Scientist: The target is a DUF7848 domain-containing protein from Streptomyces.

Target sequence: MTVRAVLRHVRQVMRRHPSAETTATARCLDPDCRWTAAPTGNADVCTDMCIEHTGRTGHTTFLREFSEVAVVERVP

Starting nanobody, numbered sequentially along the chain: QVQLVESGGGLVQAGGSLRLSCAASGFIDDDSYMWWYRQAPGKEREWVAAISLASGKTWYADSVKGRFTISRDNAKNTVYLQMNSLKPEDTAVYYCNVVILDRSRRRNNYWGQGTQVTVSA

Predicted complex (target, then binder):
């Protein structure tokens, strides 16, 4: 087993960076609707805003976008 | 088109309170939200709170929930952030923001210049 092959067998995982905020945004796709939710640090907040918009307007379809900073870490 | 001006920042000791204001000029649809963000030195800007201009419903980041209260005064076209039980980690420049989609569905972000909040131990 070469050194390179041993390094390829080291288990690694991707995790969200513990100090960086996730973001979630949304916009309504109903024709002529200009509703949007700006980036928040919590996807559940974004979801709740979309649901509130549906309750007020009857619009049901949204484009949502999610982002996060991630790190690759070795596991023991 | 839309201009936002934050005020009310300052130096306060831990456990203290501050009230920030965001005065808006120009037209903002009542189907919009007003947002507070903050940015500490060396960190990315993070969302803090939001209020619906249509319903008055509010949302908070977990880190400030129970300590901060967002509110509005429609007559003054102003949004407030009441910050209680302040901690040194709340030290940041605080920004208000509104996002409007234009007719081409492009996001137009309007930011204030920010107001500094410094919380000493």
């Amino acid at each position: 087993m070469t050194v390179r092959a041993v390094l390829r067998h080291v288990r690694q995982v991707m995790r969200r960076h513990p100090s960086a905020e996730t973001t979630a945004t949304a916009r309504c796709l109903d024709p002529d609707c200009r509703w949007t939710a700006a980036p928040t640090g919590n996807a559940d907040v974004c979801t709740d805003m979309c649901i509130e918009h549906t309750g007020r307007t009857g619009h049901t379809t949204f484009l949502r976008e999610f982002s996060e900073v991630a790190v690759v870490e070795r596991v023991p | 088109q839309v201009q936002l001006v934050e005020s009310g920042g300052g130096l306060v000791q831990a456990g203290g309170s501050l009230r920030l204001s965001c005065a808006a000029s120009g037209f903002i649809d009542d189907d919009s939200y007003m947002w507070w963000y903050r940015q500490a030195p060396g960190k990315e800007r993070e969302w803090v709170a939001a209020i619906s201009l249509a319903s008055g419903k509010t949302w908070y980041a977990d880190s400030v929930k129970g300590r901060f209260t967002i509110s509005r005064d429609n007559a003054k076209n102003t949004v407030y952030l009441q910050m209680n039980s302040l901690k040194p980690e709340d030290t940041a420049v605080y920004y208000c923001n509104v996002v409007i989609l234009d007719r081409s569905r492009r996001r137009n972000n309007y930011w204030g210049q920010g107001t500094q909040v410094t919380v000493s131990a």

Colleague: The structures and outcomes here are computed: plausible, but unconfirmed by measurement.

Scientist: What does Leu101→Asp + Asp102→Trp + Arg105→His do in the binder's CDR3?

Colleague: Predicted affinity is far lower, and no reliable pose emerges. Leu101 originally rests against the target's Arg27, Arg34 and Thr36, while Arg105 hydrogen-bonds to the backbone of target Cys28 and Asp30. Asp102 only grazes the target. Any of these edits could be responsible.

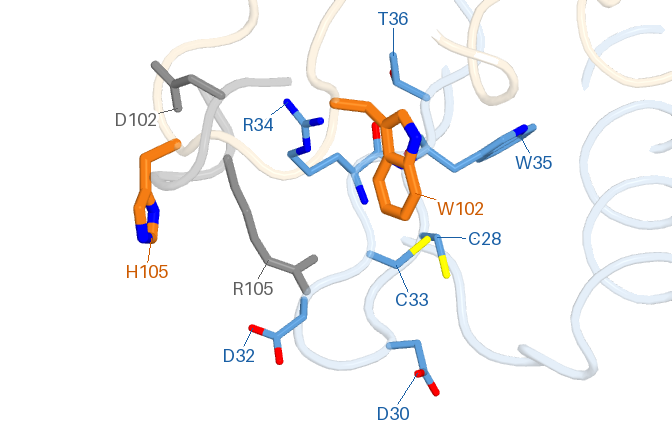
Arg105→His and Asp102→Trp overlaid on the earlier pose near target Cys28, Asp30 and Arg34, with old side chains gray, new ones orange and target residues blue. The close-ups each come from a single predicted structure, whose polar contacts are dashed; the text goes by what most predictions agree on, which may be fewer bonds.

Scientist: And Asp31→Lys + Ser55→Glu + Leu101→Phe?

Colleague: The modelled interface deteriorates sharply, leaving the placement uncertain. The binder's Asp31 in CDR1 forms a salt bridge with target Arg56, and its Ser55 in CDR2 hydrogen-bonds to target Glu52. Both replacements could bring like charges together, though the phenylalanine may also contribute.

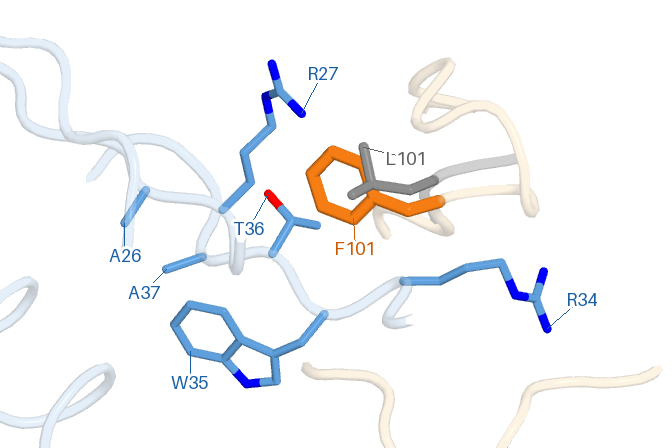
Leu101→Phe overlaid on the earlier pose beside target Arg27, Arg34 and Thr36.

Scientist: What about Ser52→Arg in CDR2 + Asn97→Ile in CDR3?

Colleague: That is a much poorer predicted binder, without a dependable pose. The original residues merely brush the target's Glu52 and Ala38, respectively, so lost contacts hardly explain it.

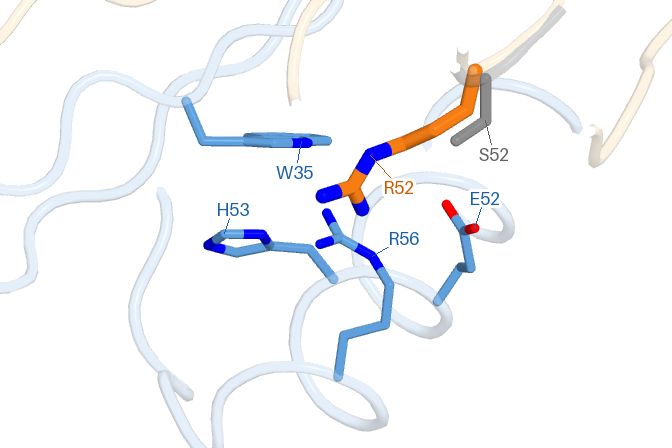
Ser52→Arg overlaid on the earlier pose near target Trp35, Glu52 and Arg56.

Scientist: Take Arg107→Ser alone, in CDR3.

Colleague: It is predicted to bind far more weakly, with no clear placement. Although close to the target's positive Arg27, the arginine hydrogen-bonds to target Thr36 and the Ala26 backbone and forms a salt bridge with Glu65. Serine is probably too short to replace those links.

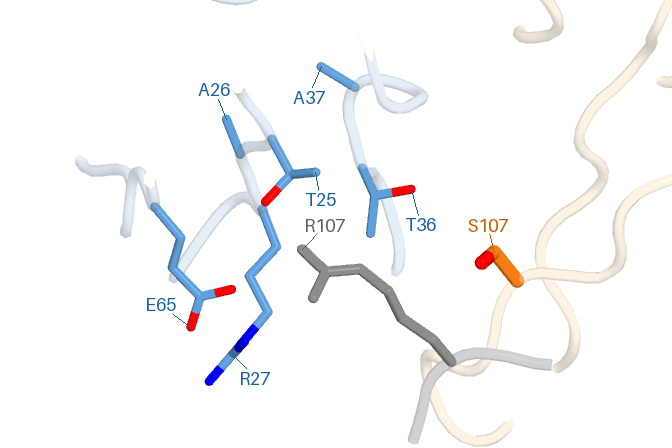
Arg107→Ser near target Ala26, Arg27, Thr36 and Glu65.

Scientist: How does Trp59→Leu + Asp102→Glu + Arg107→Met fare?

Colleague: Predicted affinity is much lower, and the pose is unresolved. The binder's Trp59 in CDR2 covers the target's helical Val45 and Met49 and hydrogen-bonds to Asp48. Leucine cannot donate that bond, nor can methionine supply Arg107's charge, but their effects aren't separable.

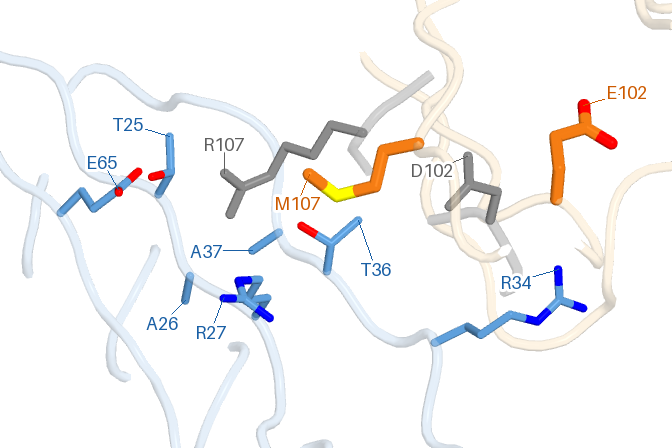
Arg107→Met and Asp102→Glu overlaid on the earlier pose near target Arg34, Thr36 and Glu65.

Scientist: Consider Tyr33→Val + Ser52→Glu + Lys57→Leu.

Colleague: The modelled interface deteriorates badly, and no trustworthy pose remains. Tyr33 in the binder's CDR1 lies against target Trp35 and Met49 and hydrogen-bonds to Trp35 and Glu52; Lys57 in CDR2 pairs with target Asp48. These edits remove a ring and a positive charge while adding an acid near target Glu52, all plausible costs.

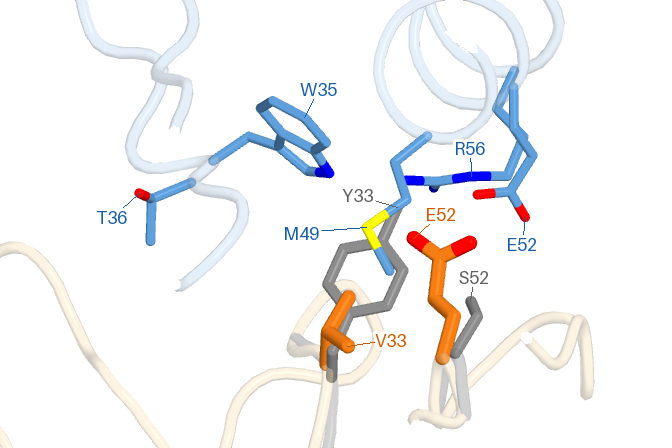
Tyr33→Val and Ser52→Glu overlaid on the earlier pose near target Trp35, Met49 and Glu52.

Scientist: And Asp31→Leu + Ser52→Lys + Arg105→His?

Colleague: Again a far poorer predicted binder, with an uncertain placement. Leucine cannot keep the salt bridge to target Arg56, and histidine may fall short of the target backbone that Arg105 reaches. The lysine's role is unclear.

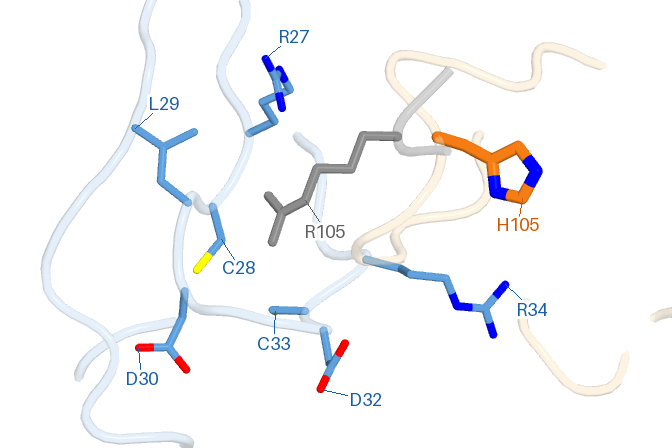
Arg105→His overlaid on the earlier pose beside target Cys28, Leu29 and Asp30.

Scientist: What happens with Lys57→Arg + Ile100→Val?

Colleague: The modelled interface improves, and this variant becomes the baseline. Arginine preserves the salt bridge to target Asp48. In CDR3, Val100 leans on target Arg34, whereas isoleucine had no lasting contact. The binder's Leu101 gains a backbone-to-backbone hydrogen bond with that arginine, although its Arg107 loses the bond to target Ala26. The loop may sit better, but neither edit can take sole credit.

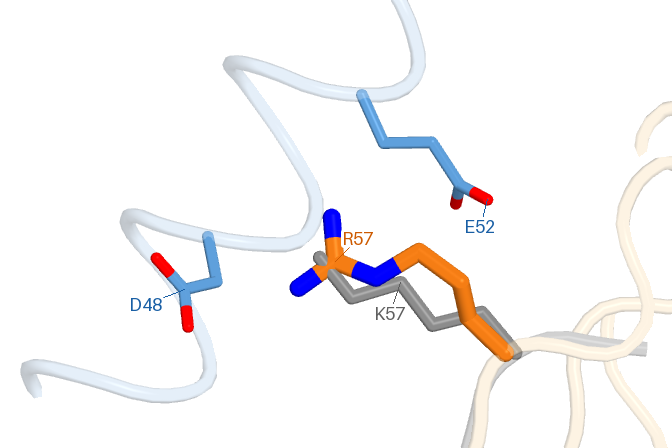
Lys57→Arg beside target Asp48 and Glu52.

Scientist: From there, what does Arg105→Gly do?

Colleague: Predicted affinity is far lower. The arginine lies against target Leu29 and hydrogen-bonds to the backbone of Cys28 and Leu29; glycine just skims target Arg27. The binder's Val100 packing and Leu101 hydrogen bonds with target Arg34 also vanish, suggesting that Arg105 steadies CDR3 in this pose.

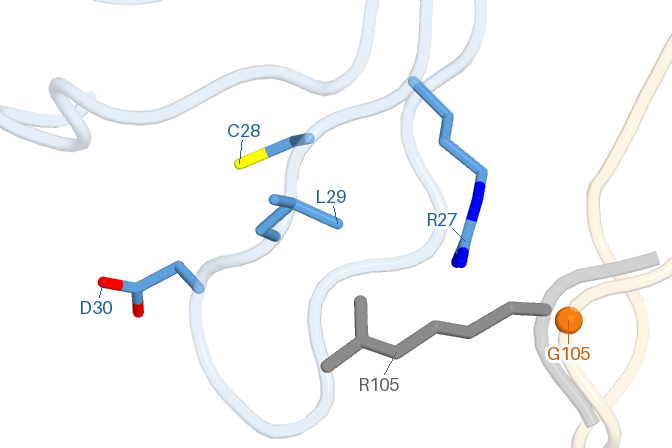
Arg105→Gly near target Arg27, Cys28 and Leu29.

Scientist: How about Ala54→Trp + Ser55→Thr in CDR2?

Colleague: The variant is predicted to bind much more weakly and has no convincing pose. Ala54 sits against target Arg56, and Ser55 bonds to target Glu52. Threonine keeps a hydroxyl, but both replacements add bulk beside the target's helix.

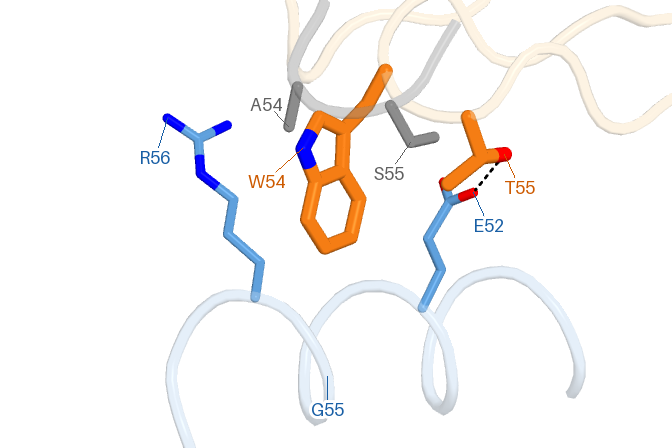
Ala54→Trp and Ser55→Thr near target Glu52, Gly55 and Arg56.

Scientist: And Leu101→Tyr + Arg105→Asp?

Colleague: The modelled interface deteriorates severely, with no firm placement. Leucine nestles among the target's Arg27, Arg34, Trp35 and Thr36, where a rigid ring may fit poorly. Aspartate's side chain also cannot donate Arg105's hydrogen bonds to the target backbone.

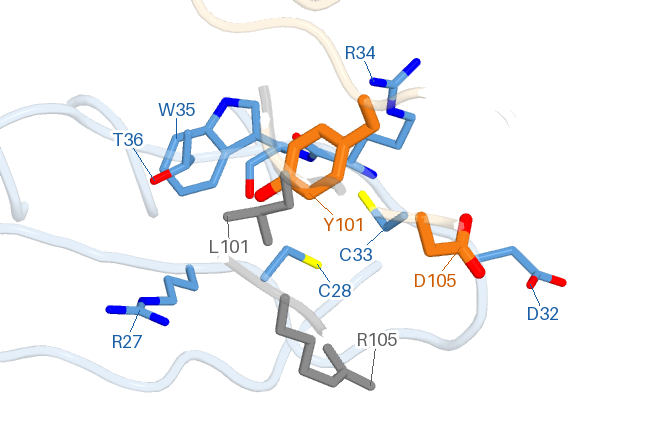
Leu101→Tyr and Arg105→Asp overlaid on the earlier pose near target Arg27, Cys28 and Arg34.

Scientist: What does Ala54→Trp do by itself?

Colleague: It gives a far poorer predicted binder, again lacking a reliable pose. So the tryptophan is damaging even without the threonine. I infer that its large ring cannot fit where alanine's methyl meets target Arg56.

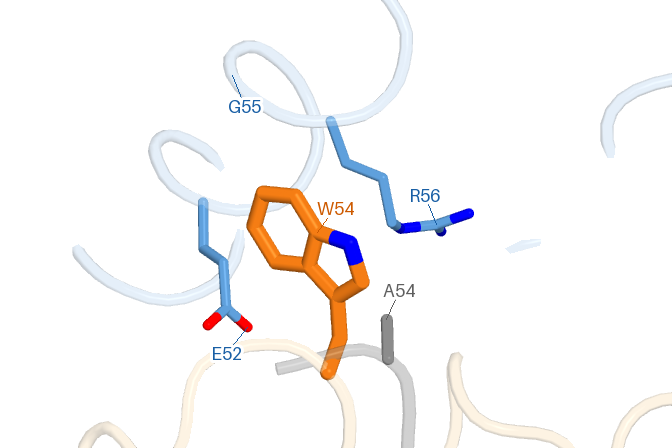
Ala54→Trp beside target Glu52, Gly55 and Arg56.

Scientist: What about Val99→Asp in CDR3?

Colleague: Predicted affinity is much lower, and the placement becomes doubtful. Valine rests on target Thr36. Aspartate probably pays a price for shedding water there without a compensating positive partner.

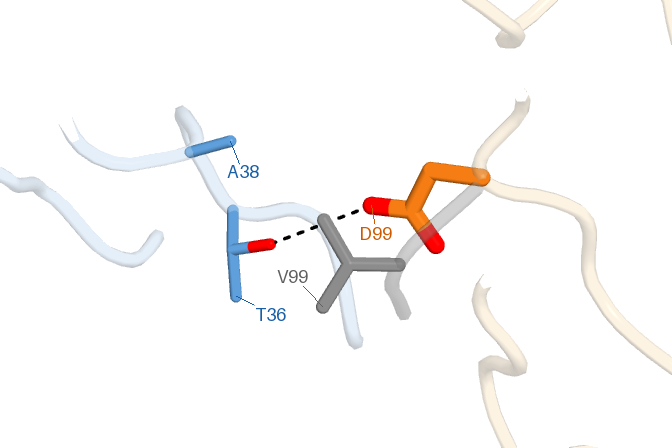
Val99→Asp near target Thr36 and Ala38.

Scientist: Take Arg105→Gly + Arg107→Asn.

Colleague: This is predicted to bind far more weakly, with an unsettled pose. The glycine is already costly alone on this baseline. Asparagine additionally gives up Arg107's salt bridge to target Glu65, but its own share is unknown.

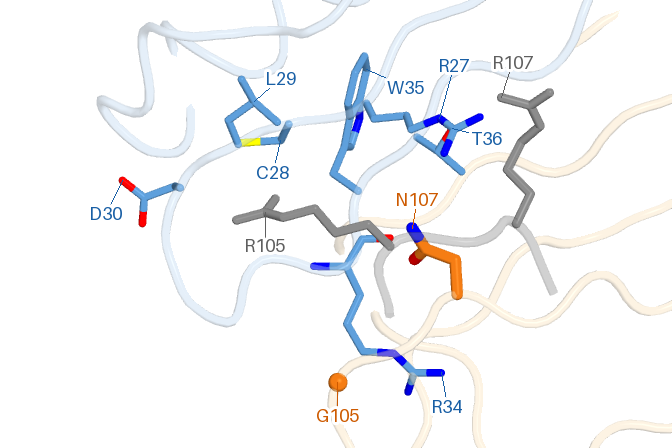
Arg107→Asn and Arg105→Gly overlaid on the earlier pose near target Arg27, Leu29 and Thr36.

Scientist: And Trp35→Val + Val99→Ala + Arg105→Gly?

Colleague: It is a better predicted binder and becomes the baseline. The pose shifts. The binder's Trp35 in CDR1 covered target Ala37, Ala38, Thr40 and Met49; valine only grazes Ala38, and Ala99 has no persistent contact. Gly105 now bonds through its backbone to target Arg34. The binder's Tyr33 gains packing on target Ala38 but loses its bond to Glu52, while framework Trp47 gains a backbone hydrogen bond to target Glu21. Smaller side chains may let the binder reseat, which could explain why a glycine that is harmful alone is tolerated here.

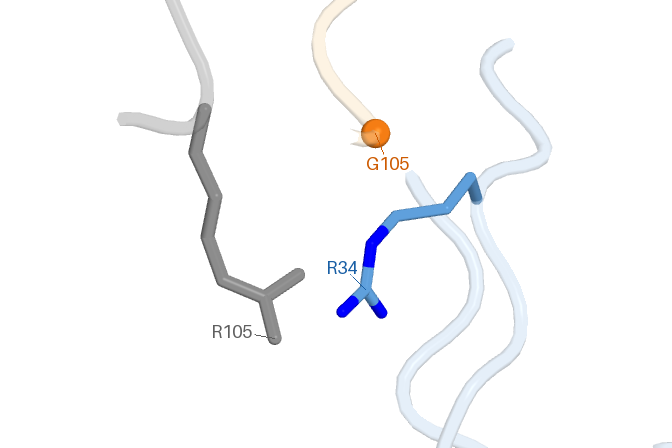
Arg105→Gly beside target Arg34, with the old binder overlaid on the new pose.

Scientist: How does Ser55→Glu + Leu101→Phe + Arg107→Tyr compare with that?

Colleague: The modelled interface deteriorates greatly. The binder's Glu55 touches target Glu52 and Arg56, but replaces a hydrogen bond to Glu52 with a like-charge encounter. Phe101 keeps leucine's contact with target Arg34 and adds Thr36. Tyr107 only skims target Thr36 and Pro39, losing arginine's bond to the Arg34 backbone. Repulsion and lost hydrogen bonds probably outweigh the added packing.

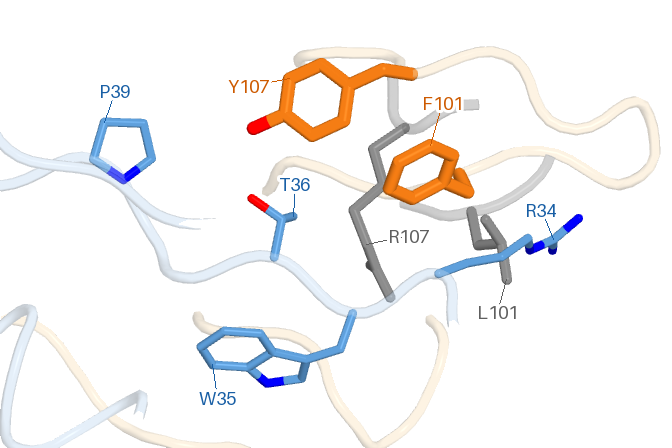
Arg107→Tyr and Leu101→Phe near target Arg34, Thr36 and Pro39.

Scientist: What about Arg107→Gln alone?

Colleague: Predicted affinity is higher, so this edit joins the baseline. In the shifted pose, arginine rests on target Thr36 and bonds to the Arg34 backbone, without its earlier salt bridge. Glutamine instead hydrogen-bonds to target Thr25, Thr36 and the Ala37 backbone. Its amide can both donate and accept, which seems to suit these partners. The binder's Tyr33 regains its bond to target Glu52 while losing the one to Trp35, and its Asp31 loses the salt bridge to target Arg56.

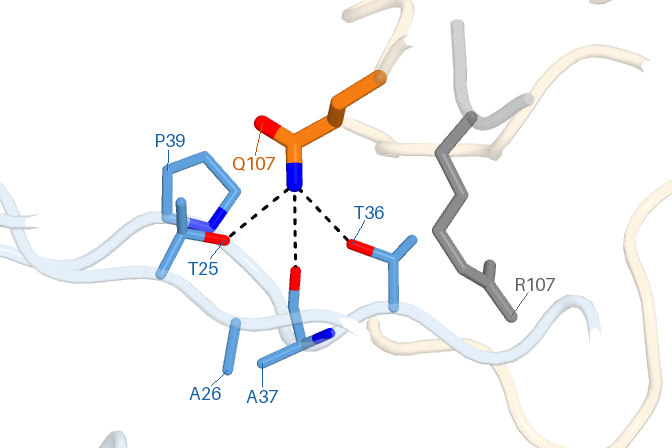
Arg107→Gln near target Thr25, Thr36 and Ala37, with the old binder overlaid on the new pose.

Scientist: And Ala54→Tyr + Ser55→Arg + Asn97→Arg?

Colleague: That variant is predicted to bind more weakly. Tyr54 adds target Glu52 to alanine's contact with Arg56, Arg97 presses on target Pro39, and the binder's Asp30 and Asp31 gain salt bridges to target Arg56. Yet Arg55 loses serine's hydrogen bond to target Glu52, and the binder's Gln107 loses its bond to target Ala37. Those well-placed bonds may matter more than the additions.

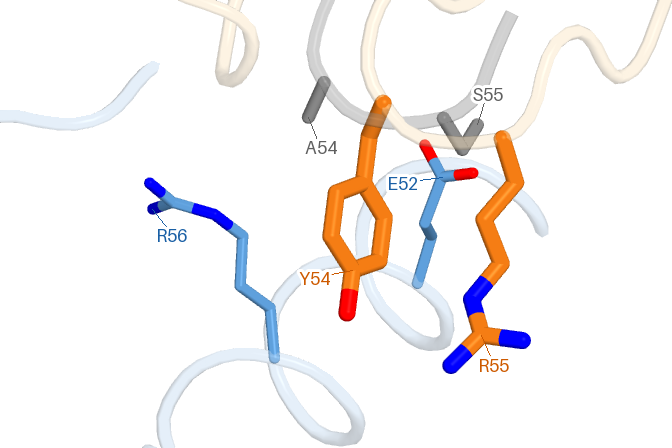
Ala54→Tyr and Ser55→Arg beside target Glu52 and Arg56.

Scientist: What does Arg103→Glu do in CDR3?

Colleague: Predicted affinity is essentially unchanged, and the baseline stays. Arginine has no sustained target contact, and glutamate only brushes target Arg34, so the charge reversal probably lies too far out to matter.

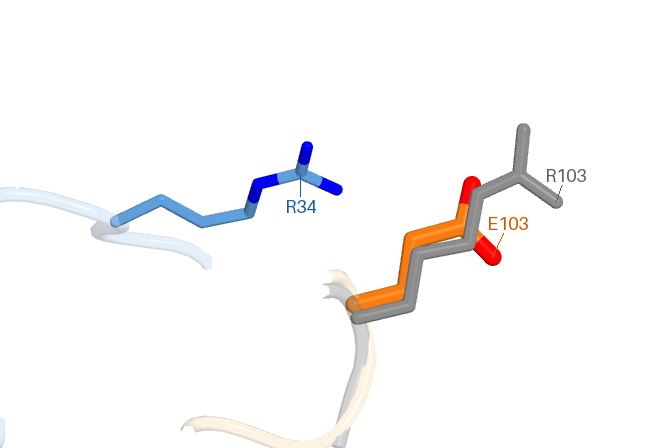
Arg103→Glu near target Arg34.

Scientist: Which design comes out best overall?

Colleague: The one carrying Trp35→Val + Lys57→Arg + Val99→Ala + Ile100→Val + Arg105→Gly + Arg107→Gln. It is a far better predicted binder than the starting nanobody, with a confidently modelled interface.

Its sequence: QVQLVESGGGLVQAGGSLRLSCAASGFIDDDSYMVWYRQAPGKEREWVAAISLASGRTWYADSVKGRFTISRDNAKNTVYLQMNSLKPEDTAVYYCNVAVLDRSGRQNNYWGQGTQVTVSA

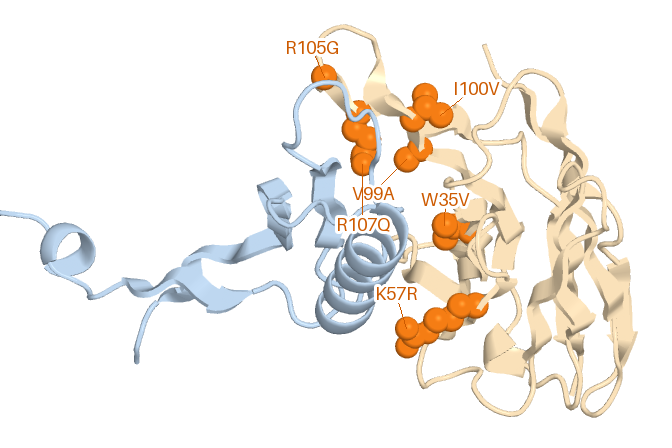
The final complex, with the target pale blue, the binder pale orange and side chains that differ from the start as orange spheres.

Scientist: So what does this target want from a binder?

Colleague: The predictions favor aromatic cover over the target's Val45 and Met49 and the nearby loop, supplied by the binder's Tyr33, Trp47 and Trp59. The target's acids take hydrogen bonds and a salt bridge: binder Tyr33, Ser52 and Ser55 meet target Glu52, while binder Arg57 and Trp59 meet target Asp48. In CDR3, the predictions favor leucine at 101 against target Arg27, Arg34 and Thr36, and, in the shifted pose, glutamine at 107 bonding to target Thr25, Thr36 and Ala37. Small residues at binder positions 35, 99 and 105 are favored as a set.

They disfavor tryptophan at binder position 54, aspartate at 99 and, less certainly, either charge at 55. In the earlier pose, they also disfavor stripping the binder's Arg105 or Arg107 down to a tiny residue alone, so each edit needs judging in the pose it belongs to.